Minibinder design against a bacterial DUF3764 domain

A tyrosine on one of the target's β-strands is the landmark of this site, flanked by hydrophobic side chains and a few charged ones. The target is a bacterial DUF3764 domain-containing protein, possibly just one domain of it. The 93-residue binder lays its first helix across the target's sheet and pairs its fifth strand with the tyrosine's strand. Every structure and binding call here is computed, not measured.

Target sequence: MEIFFIAKFTCSYNEWKSVYDGDLELRKQFMKDDLVGKVNENTAMIKATITDPEKMEKVMSERIPEIAPKLGLEHEIYTLTKMNNE

Starting binder: MLKFKVLMTKDSDDKVTFVARDEDGEEILSLVYDLDENGITDLEDIAEYFIAHMVSQESELFSEGSSAEFSFYDEDGNLLIALHLEYIAKISQ

Modelled complex:
């Protein structure tokens, strides 16, 4: 299942990206093939294939409270589905 | 559900301009994307990256309970890709 995240933070993009990159071992438990795009200094896009939605909920519920106050971090979560217009 | 048409104009080998319009024809967002500078080159990924800009700039339109359809066209009017965006959740402190 592909999930589309919009990460919003009050820290710099580079600070957010450093934390994001450092959490690879945590992310591998529930996602693969992540693509990160810098939208602006305070916003990033993350697209990924979620391999374990229940694990994602558990890991994020434990990790986000640890880092969100330091980074001013919020996530908005969407699905993006390719449409067939045949 | 919201509906947007996005015109993709190839400005050069390395640059694409996106212009998103609503159903009334009003321009919502314009973005110049540099393929060399950003590194994302796949059409679907570029389209999704544009949607990230739309959602970030127009956050009130894409909040809880919202959904949107984005149809991307070339200069000749050909549909290149269509994507359905659906809000799931917000995670915050």
């Amino acid at each position: 299942m592909e999930i589309f995240f919009i990460a919003k933070f009050t820290c710099s993009y580079n600070e957010w990206k450093s934390v994001y990159d450092g959490d690879l071992e945590l992310r591998k438990q529930f996602m693969k093939d992540d693509l990160v795009g810098k939208v602006n200094e305070n916003t990033a896009m993350i697209k990924a294939t979620i391999t374990d939605p229940e694990k994602m909920e558990k890991v994020m519920s434990e990790r986000i409270p640890e880092i969100a106050p330091k980074l001013g971090l919020e996530h908005e979560i969407y699905t993006l589905t390719k449409m067939n217009n045949e | 559900m919201l509906k947007f048409k996005v015109l993709m104009t190839k400005d050069s080998d390395d640059k694409v301009t996106f212009v998103a319009r609503d159903e009334d024809g009003e321009e919502i967002l314009s973005l110049v994307y540099d393929l060399d500078e950003n590194g994302i080159t796949d059409l679907e990924d570029i389209a999704e990256y544009f949607i990230a800009h739309m959602v970030s700039q127009e956050s009130e339109l894409f909040s809880e309970g919202s959904s949107a359809e984005f149809s991307f066209y070339d200069e000749d009017g050909n549909l290149l890709i269509a994507l359905h965006l659906e809000y799931i959740a917000k995670i915050s402190q």

Each mutant is built on and compared with the reference, the best design so far. Target residues are labelled as such, and all others belong to the binder.

1. S56->V changes a helix serine that only grazes target I6, V39 and T43. The mutant's predicted classification is affinity-neutral. Valine reaches target V39 and T43, but I51 and L85 lose target F4, so gains and losses may cancel. The starting design remains the reference.

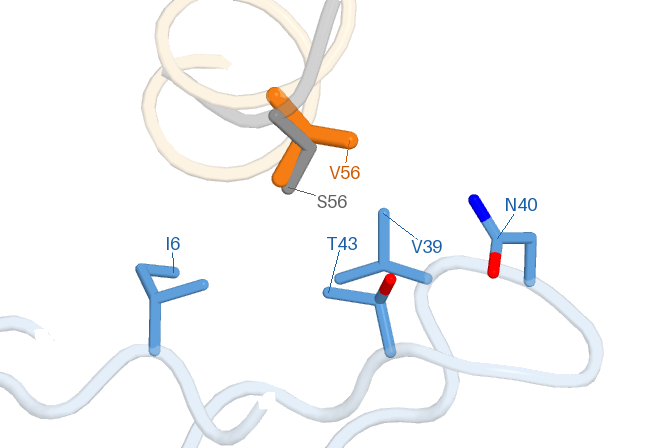
S56->V beside target I6, V39, N40 and T43, with the old side chain gray, the new one orange and target residues blue. Here and below, any dashes link polar atoms that lie close in one sampled model; only those that persist from model to model count as bonds in the text.

2. D45->Y + I51->W + Q93->M. In the helix, D45 touches target L35 and forms a salt bridge with target K47, while I51 meets target F4 and L80. Terminal Q93 skims target A68. Predicted affinity sinks far below the reference. Y45 trades the bridge for target M45, W51 adds target I6 and Y78, and M93 stays loose. Y49 loses its packing against target G37, K38 and M45. The large rings may unseat the helix, though no change is isolated.

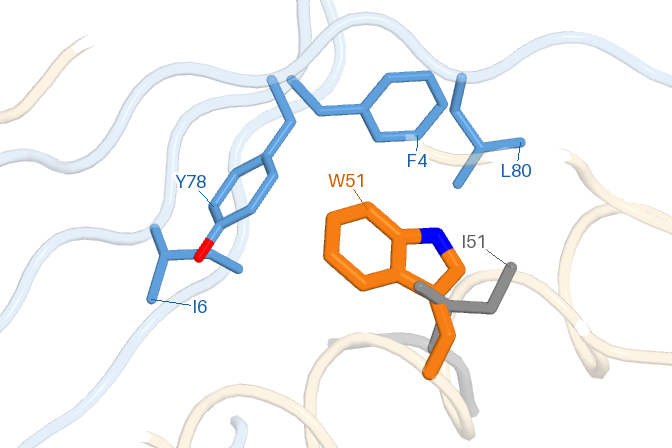
I51->W with target F4, I6, Y78 and L80.

3. A52->Q replaces a helix methyl group resting on target M45. The modelled effect is to weaken binding. Glutamine meets target F4 instead, while D45 loses its packing with target L35 and E48 with target K47. A long polar side chain probably fits poorly in this close, hydrophobic spot.

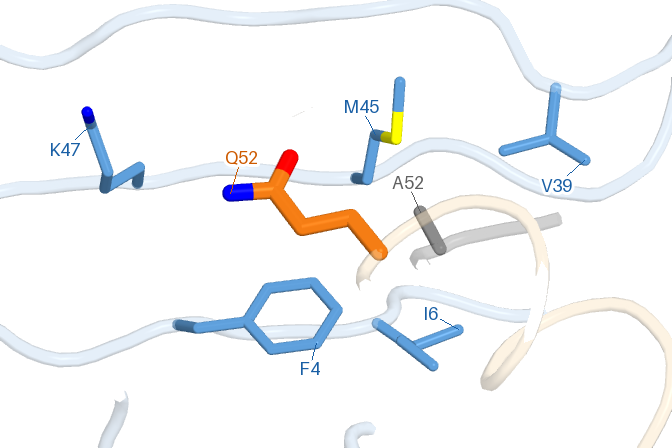
A52->Q with target F4, I6, V39, M45 and K47.

4. A82->R alters a fifth-strand residue that touches target M83 and pairs with its backbone. The predicted classification is affinity-neutral. Arginine keeps both interactions and adds a hydrogen bond to target N85, perhaps too exposed to water to be worth much.

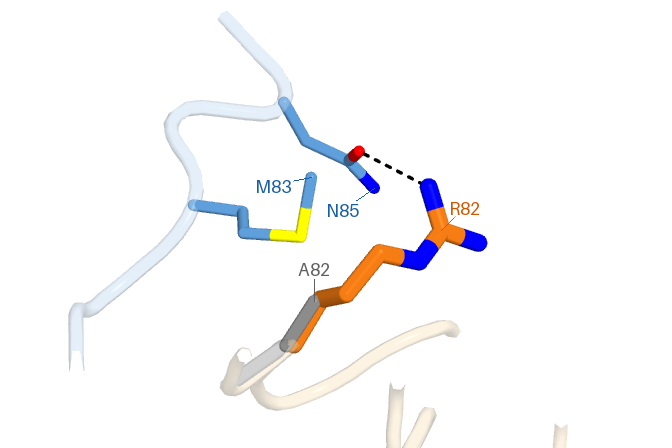
A82->R with target M83 and N85.

5. F62->E + A82->Y + Y87->H. Loop residue F62 makes a backbone hydrogen bond to target Y78, A82 pairs with target M83, and Y87 leans on target Y78. Predicted affinity stays level with the reference. E62 bridges to target K8 but sits near the like charge of target E76. Y82 keeps the pairing, and H87 adds a hydrogen bond to target E76. Attraction and repulsion may offset each other.

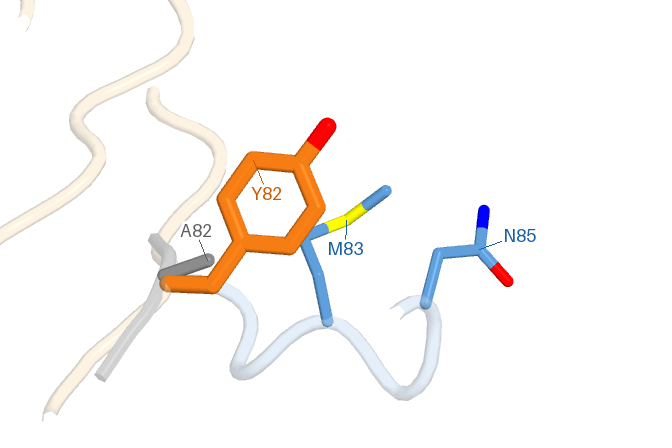
A82->Y with target M83 and N85.

6. H53->S + F62->Y + A89->N. H53 lies against target V39 from the helix, F62 bonds to target Y78, and A89 pairs with the backbone of target I77. Together the changes are predicted to weaken binding. N89 preserves the pairing, but S53 and Y62 hardly reach their former partners. Either loss could contribute.

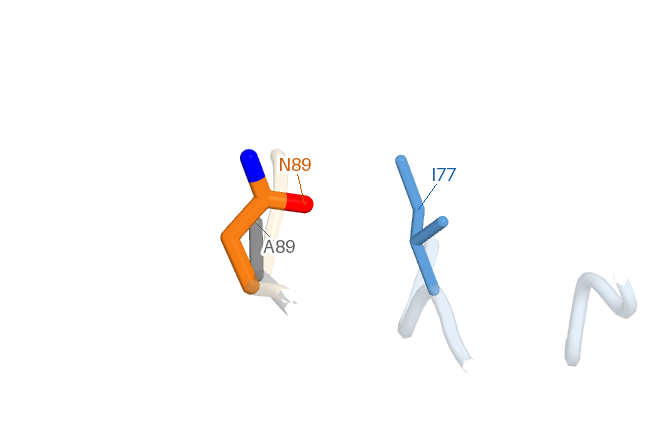
A89->N with target I77.

7. Y49->N + S56->A + Y87->F. Helix residue Y49 covers target G37, K38 and M45 and hydrogen-bonds to the target K38 backbone. S56 is loosely engaged, and Y87 touches target Y78. The computed classification is affinity-neutral. N49 retains only target M45, A56 stays loose, and F87 keeps target Y78. Y49 looks less essential than its contacts suggest, so its displacement alone is unlikely to explain mutant 2.

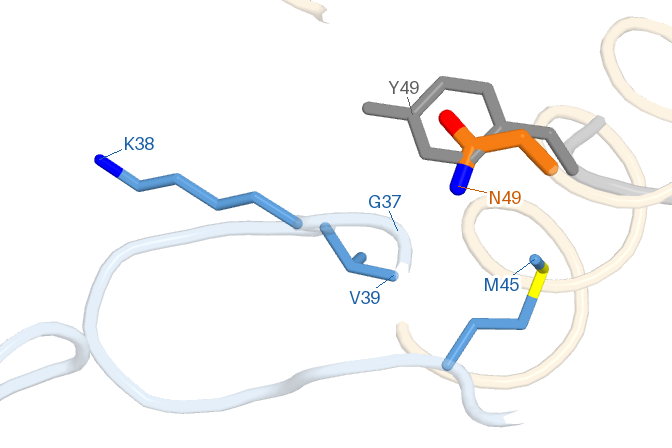
Y49->N with target G37, K38, V39 and M45.

8. E69->M + H84->F + A89->I. E69, on the fourth strand, and H84 both touch target M83. H84 and A89 pair with the backbones of target T81 and I77, respectively. Expected affinity matches the reference. These contacts all persist, and I89 adds packing against target I77. More hydrophobic side chains here seem to offer little.

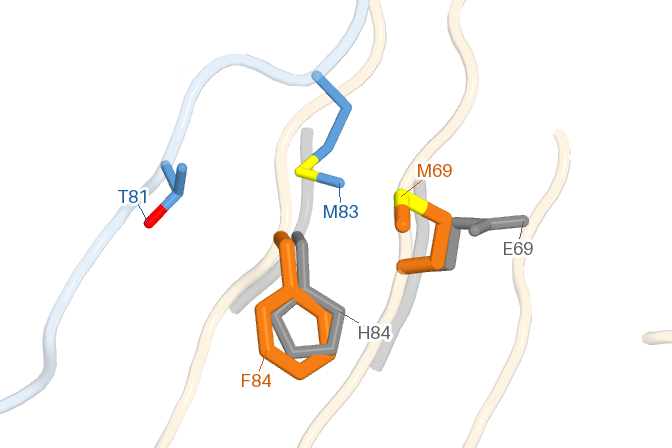
H84->F and E69->M with target T81 and M83.

9. A52->P returns to the alanine facing target M45. The change is predicted to weaken binding greatly. Proline touches target F4 and M45, but D45 loses target L35 and Y49 its packing with target K38. Proline cannot donate a backbone hydrogen bond and probably distorts the helix.

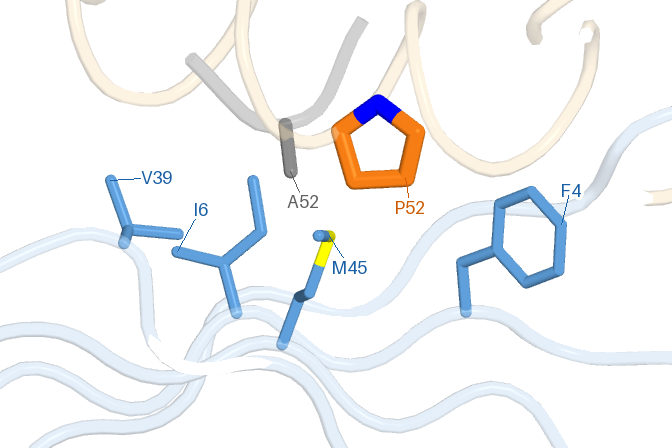
A52->P with target F4, I6, V39 and M45.

10. I81->F changes a fifth-strand isoleucine lying against target K82. The mutant is classed as affinity-neutral in the prediction. The ring only brushes that lysine, suggesting that the original contact contributes little.

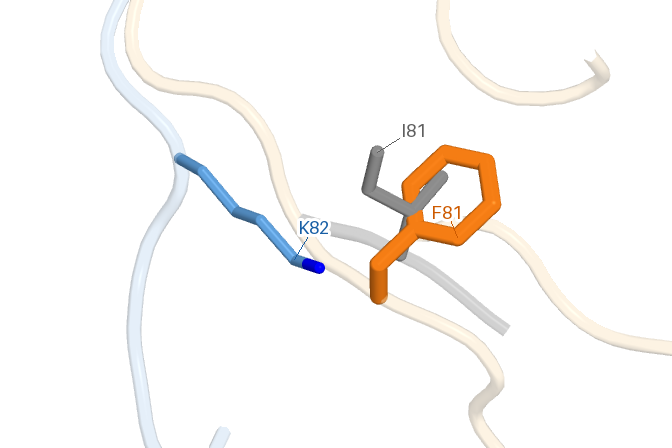
I81->F with target K82.

11. L79->E replaces a loop leucine touching target N85. Modelled affinity holds level with the reference. Glutamate finds no lasting partner, and this contact near the target's tail appears dispensable.

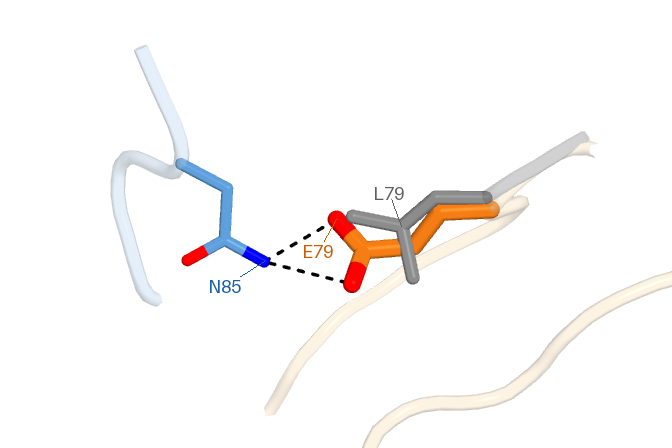
L79->E with target N85.

12. I51->V + A82->Q + I88->M. I51 meets target F4 and L80, and A82 pairs with target M83. I88 pairs with target I77 and nestles against target I77, Y78 and T79. The set is predicted to leave binding as it is. All these contacts survive, and M88 extends to target M1 and I3. Position 88 apparently accommodates a flexible chain, without evident benefit.

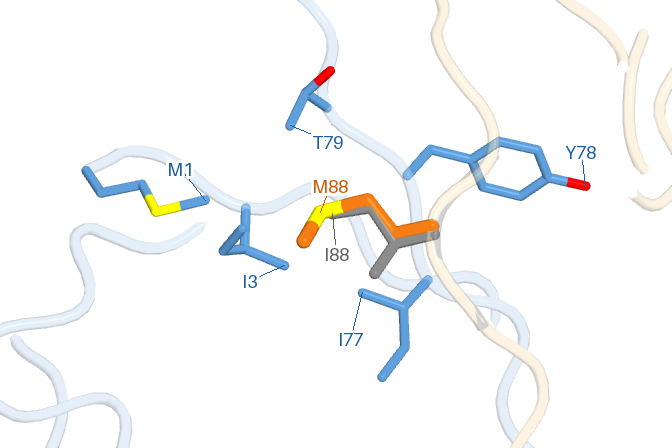
I88->M with target M1, I3, I77, Y78 and T79.

13. H53->A removes the ring that rests on target V39. The predicted classification is affinity-reducing. Alanine scarcely reaches the valine, like serine in mutant 6. This isolated change suggests that position 53 needs enough bulk to cover that hydrophobic side chain.

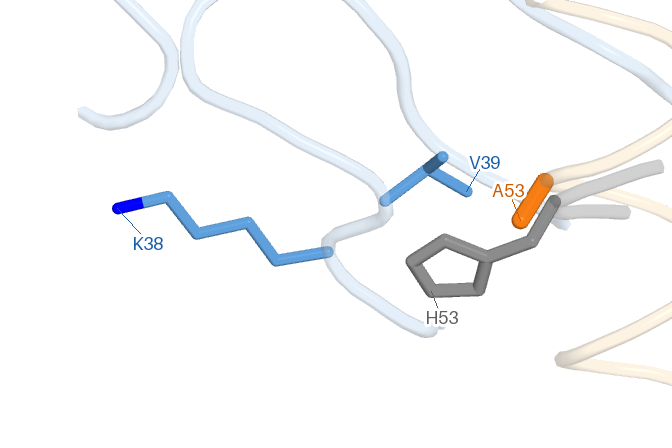
H53->A with target K38 and V39.

14. D45->L replaces the aspartate that touches target L35 and bridges to target K47. Computed affinity stays level with the reference. Leucine keeps only target L35. The bridge seems expendable, making its loss an unlikely sole cause of the drop in mutant 2.

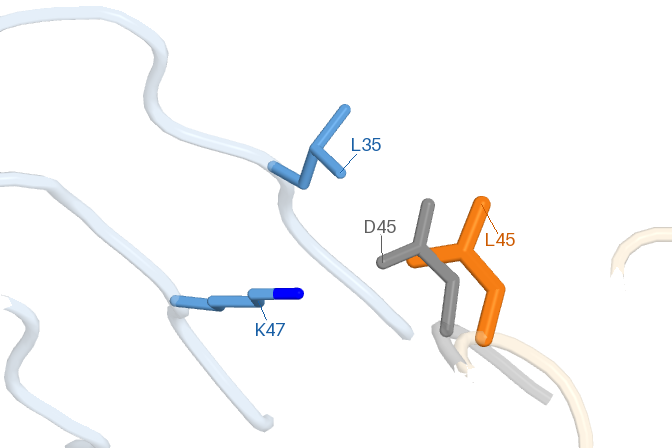
D45->L with target L35 and K47.

15. E86->D + I88->W + A89->L. These strand residues pair with the target backbone, E86 at target T79 and the others at target I77. I88 also contacts target I77, Y78 and T79. The combination is predicted to weaken binding. The pairing holds, and L89 gains packing against target I77. W88 reaches target M1, I3 and M56 but leaves target T79. Tryptophan may be too bulky, although the other changes could share responsibility.

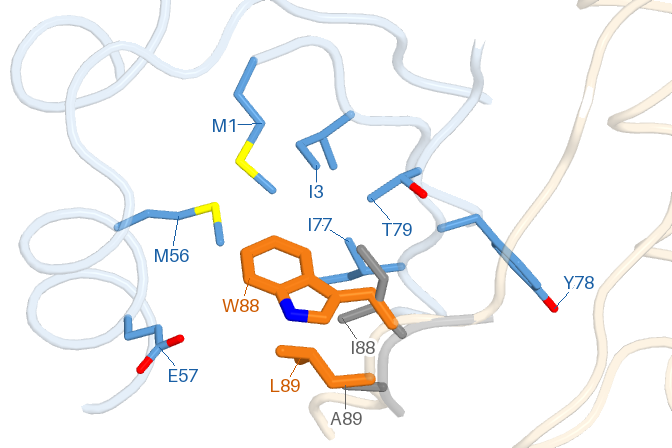
I88->W and A89->L with target M1, I3, M56, I77, Y78 and T79.

16. E48->A + V55->I + L83->F. Helix residue E48 touches target L80 and bridges to target K47, but lies near the like charge of target E2. V55, also helical, meets target Y78, and strand residue L83 meets target K82. The predicted classification is affinity-enhancing. A48 contacts target F4 and K47, I55 spans target F4, I6 and Y78, and F83 adds target L80. E44 now bridges to target K47. Fuller hydrophobic packing and less repulsion plausibly help, but no single change can be credited. This mutant becomes the reference.

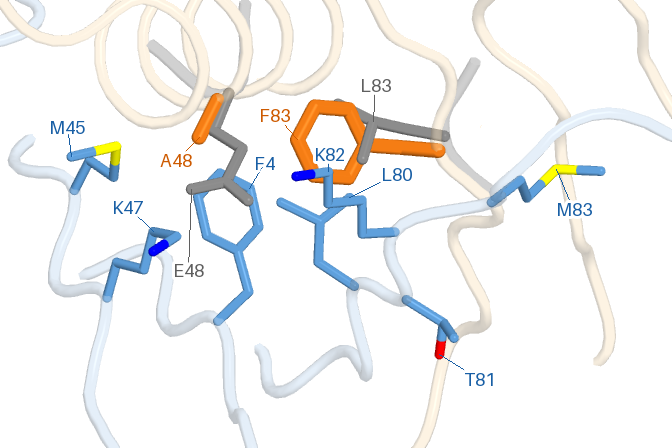
E48->A and L83->F with target F4, M45, K47, L80, T81, K82 and M83.

17. F83->Y + I88->V + I91->V. F83 lies against target L80 and K82, I88 against target I77, Y78 and T79, and strand residue I91 against target I77. Predicted affinity stays level with the new reference. Y83 adds target T81, while V88 loses target T79 and V91 loses target I77. Backbone pairing survives, which may explain the tolerance. The reference is unchanged.

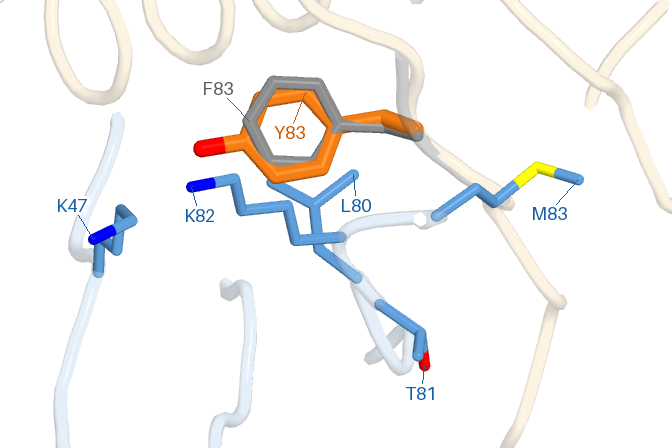
F83->Y with target K47, L80, T81, K82 and M83.

18. S92->P changes a loop serine just beyond the fifth strand, touching target E74. The modelled effect is to strengthen binding. Proline keeps that contact, and F62 packs against target Y78 and recovers the backbone hydrogen bond lost in mutant 16. Local contacts do not explain the gain, but proline may stiffen the strand's exit. The change is carried into the reference.

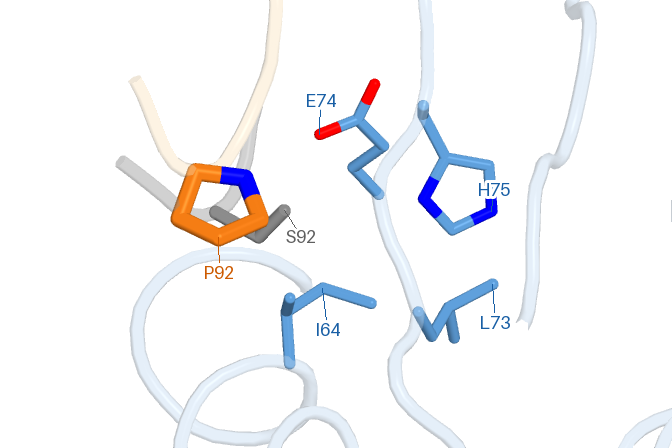
S92->P with target I64, L73, E74 and H75.

19. K90->D reverses the charge of a strand lysine that lies along target E74 and forms a salt bridge with it. The predicted classification is affinity-reducing. Aspartate only skims target H75, I91 loses its backbone pairing with that residue, and P92 leaves target E74. An acid beside target E74 and E76 probably pushes the strand's end away.

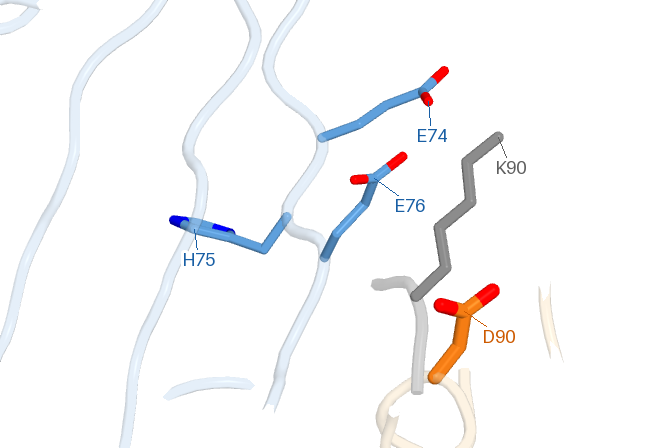
K90->D with target E74, H75 and E76.

The best design overall is mutant 18, carrying E48->A + V55->I + L83->F + S92->P. It is predicted to bind better than the start, with a confidently modelled interface.

Final binder: MLKFKVLMTKDSDDKVTFVARDEDGEEILSLVYDLDENGITDLEDIAAYFIAHMISQESELFSEGSSAEFSFYDEDGNLLIAFHLEYIAKIPQ

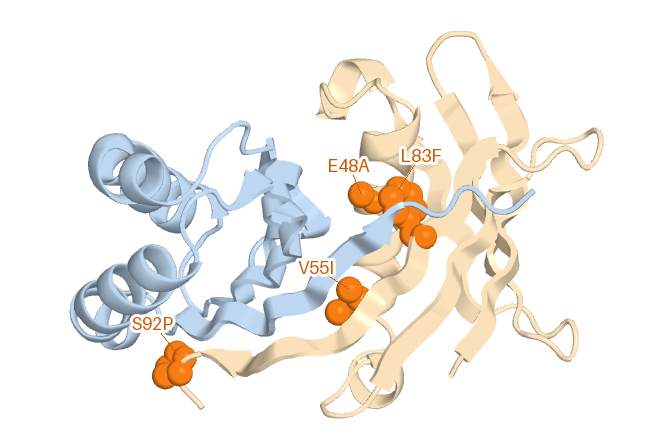
The whole final complex, with the target pale blue, the binder pale orange and side chains that differ from the start as orange spheres.

For this target, the predictions favor an intact helix over the hydrophobic face of the sheet and a strand paired along target H75 to M83. The helix does best with small alanine at 52, facing target F4 and M45, and a side chain as substantial as histidine at 53, over target V39. Alanine at 48, isoleucine at 55 and phenylalanine at 83 are favored as a set, covering target F4, I6, Y78 and L80. Moderate aliphatic side chains suit 51 and 88. At the strand's end, the predictions favor lysine at 90 opposite target E74 and proline at 92. Positions 56, 79, 81 and 82 tolerate the substitutions tried.

The models argue against glutamine and especially proline at 52, a small residue at 53, and aspartate at 90. Tryptophan at 51 or 88 is suspect, though tested only alongside other changes. Extra contacts alone do not reliably improve predicted binding.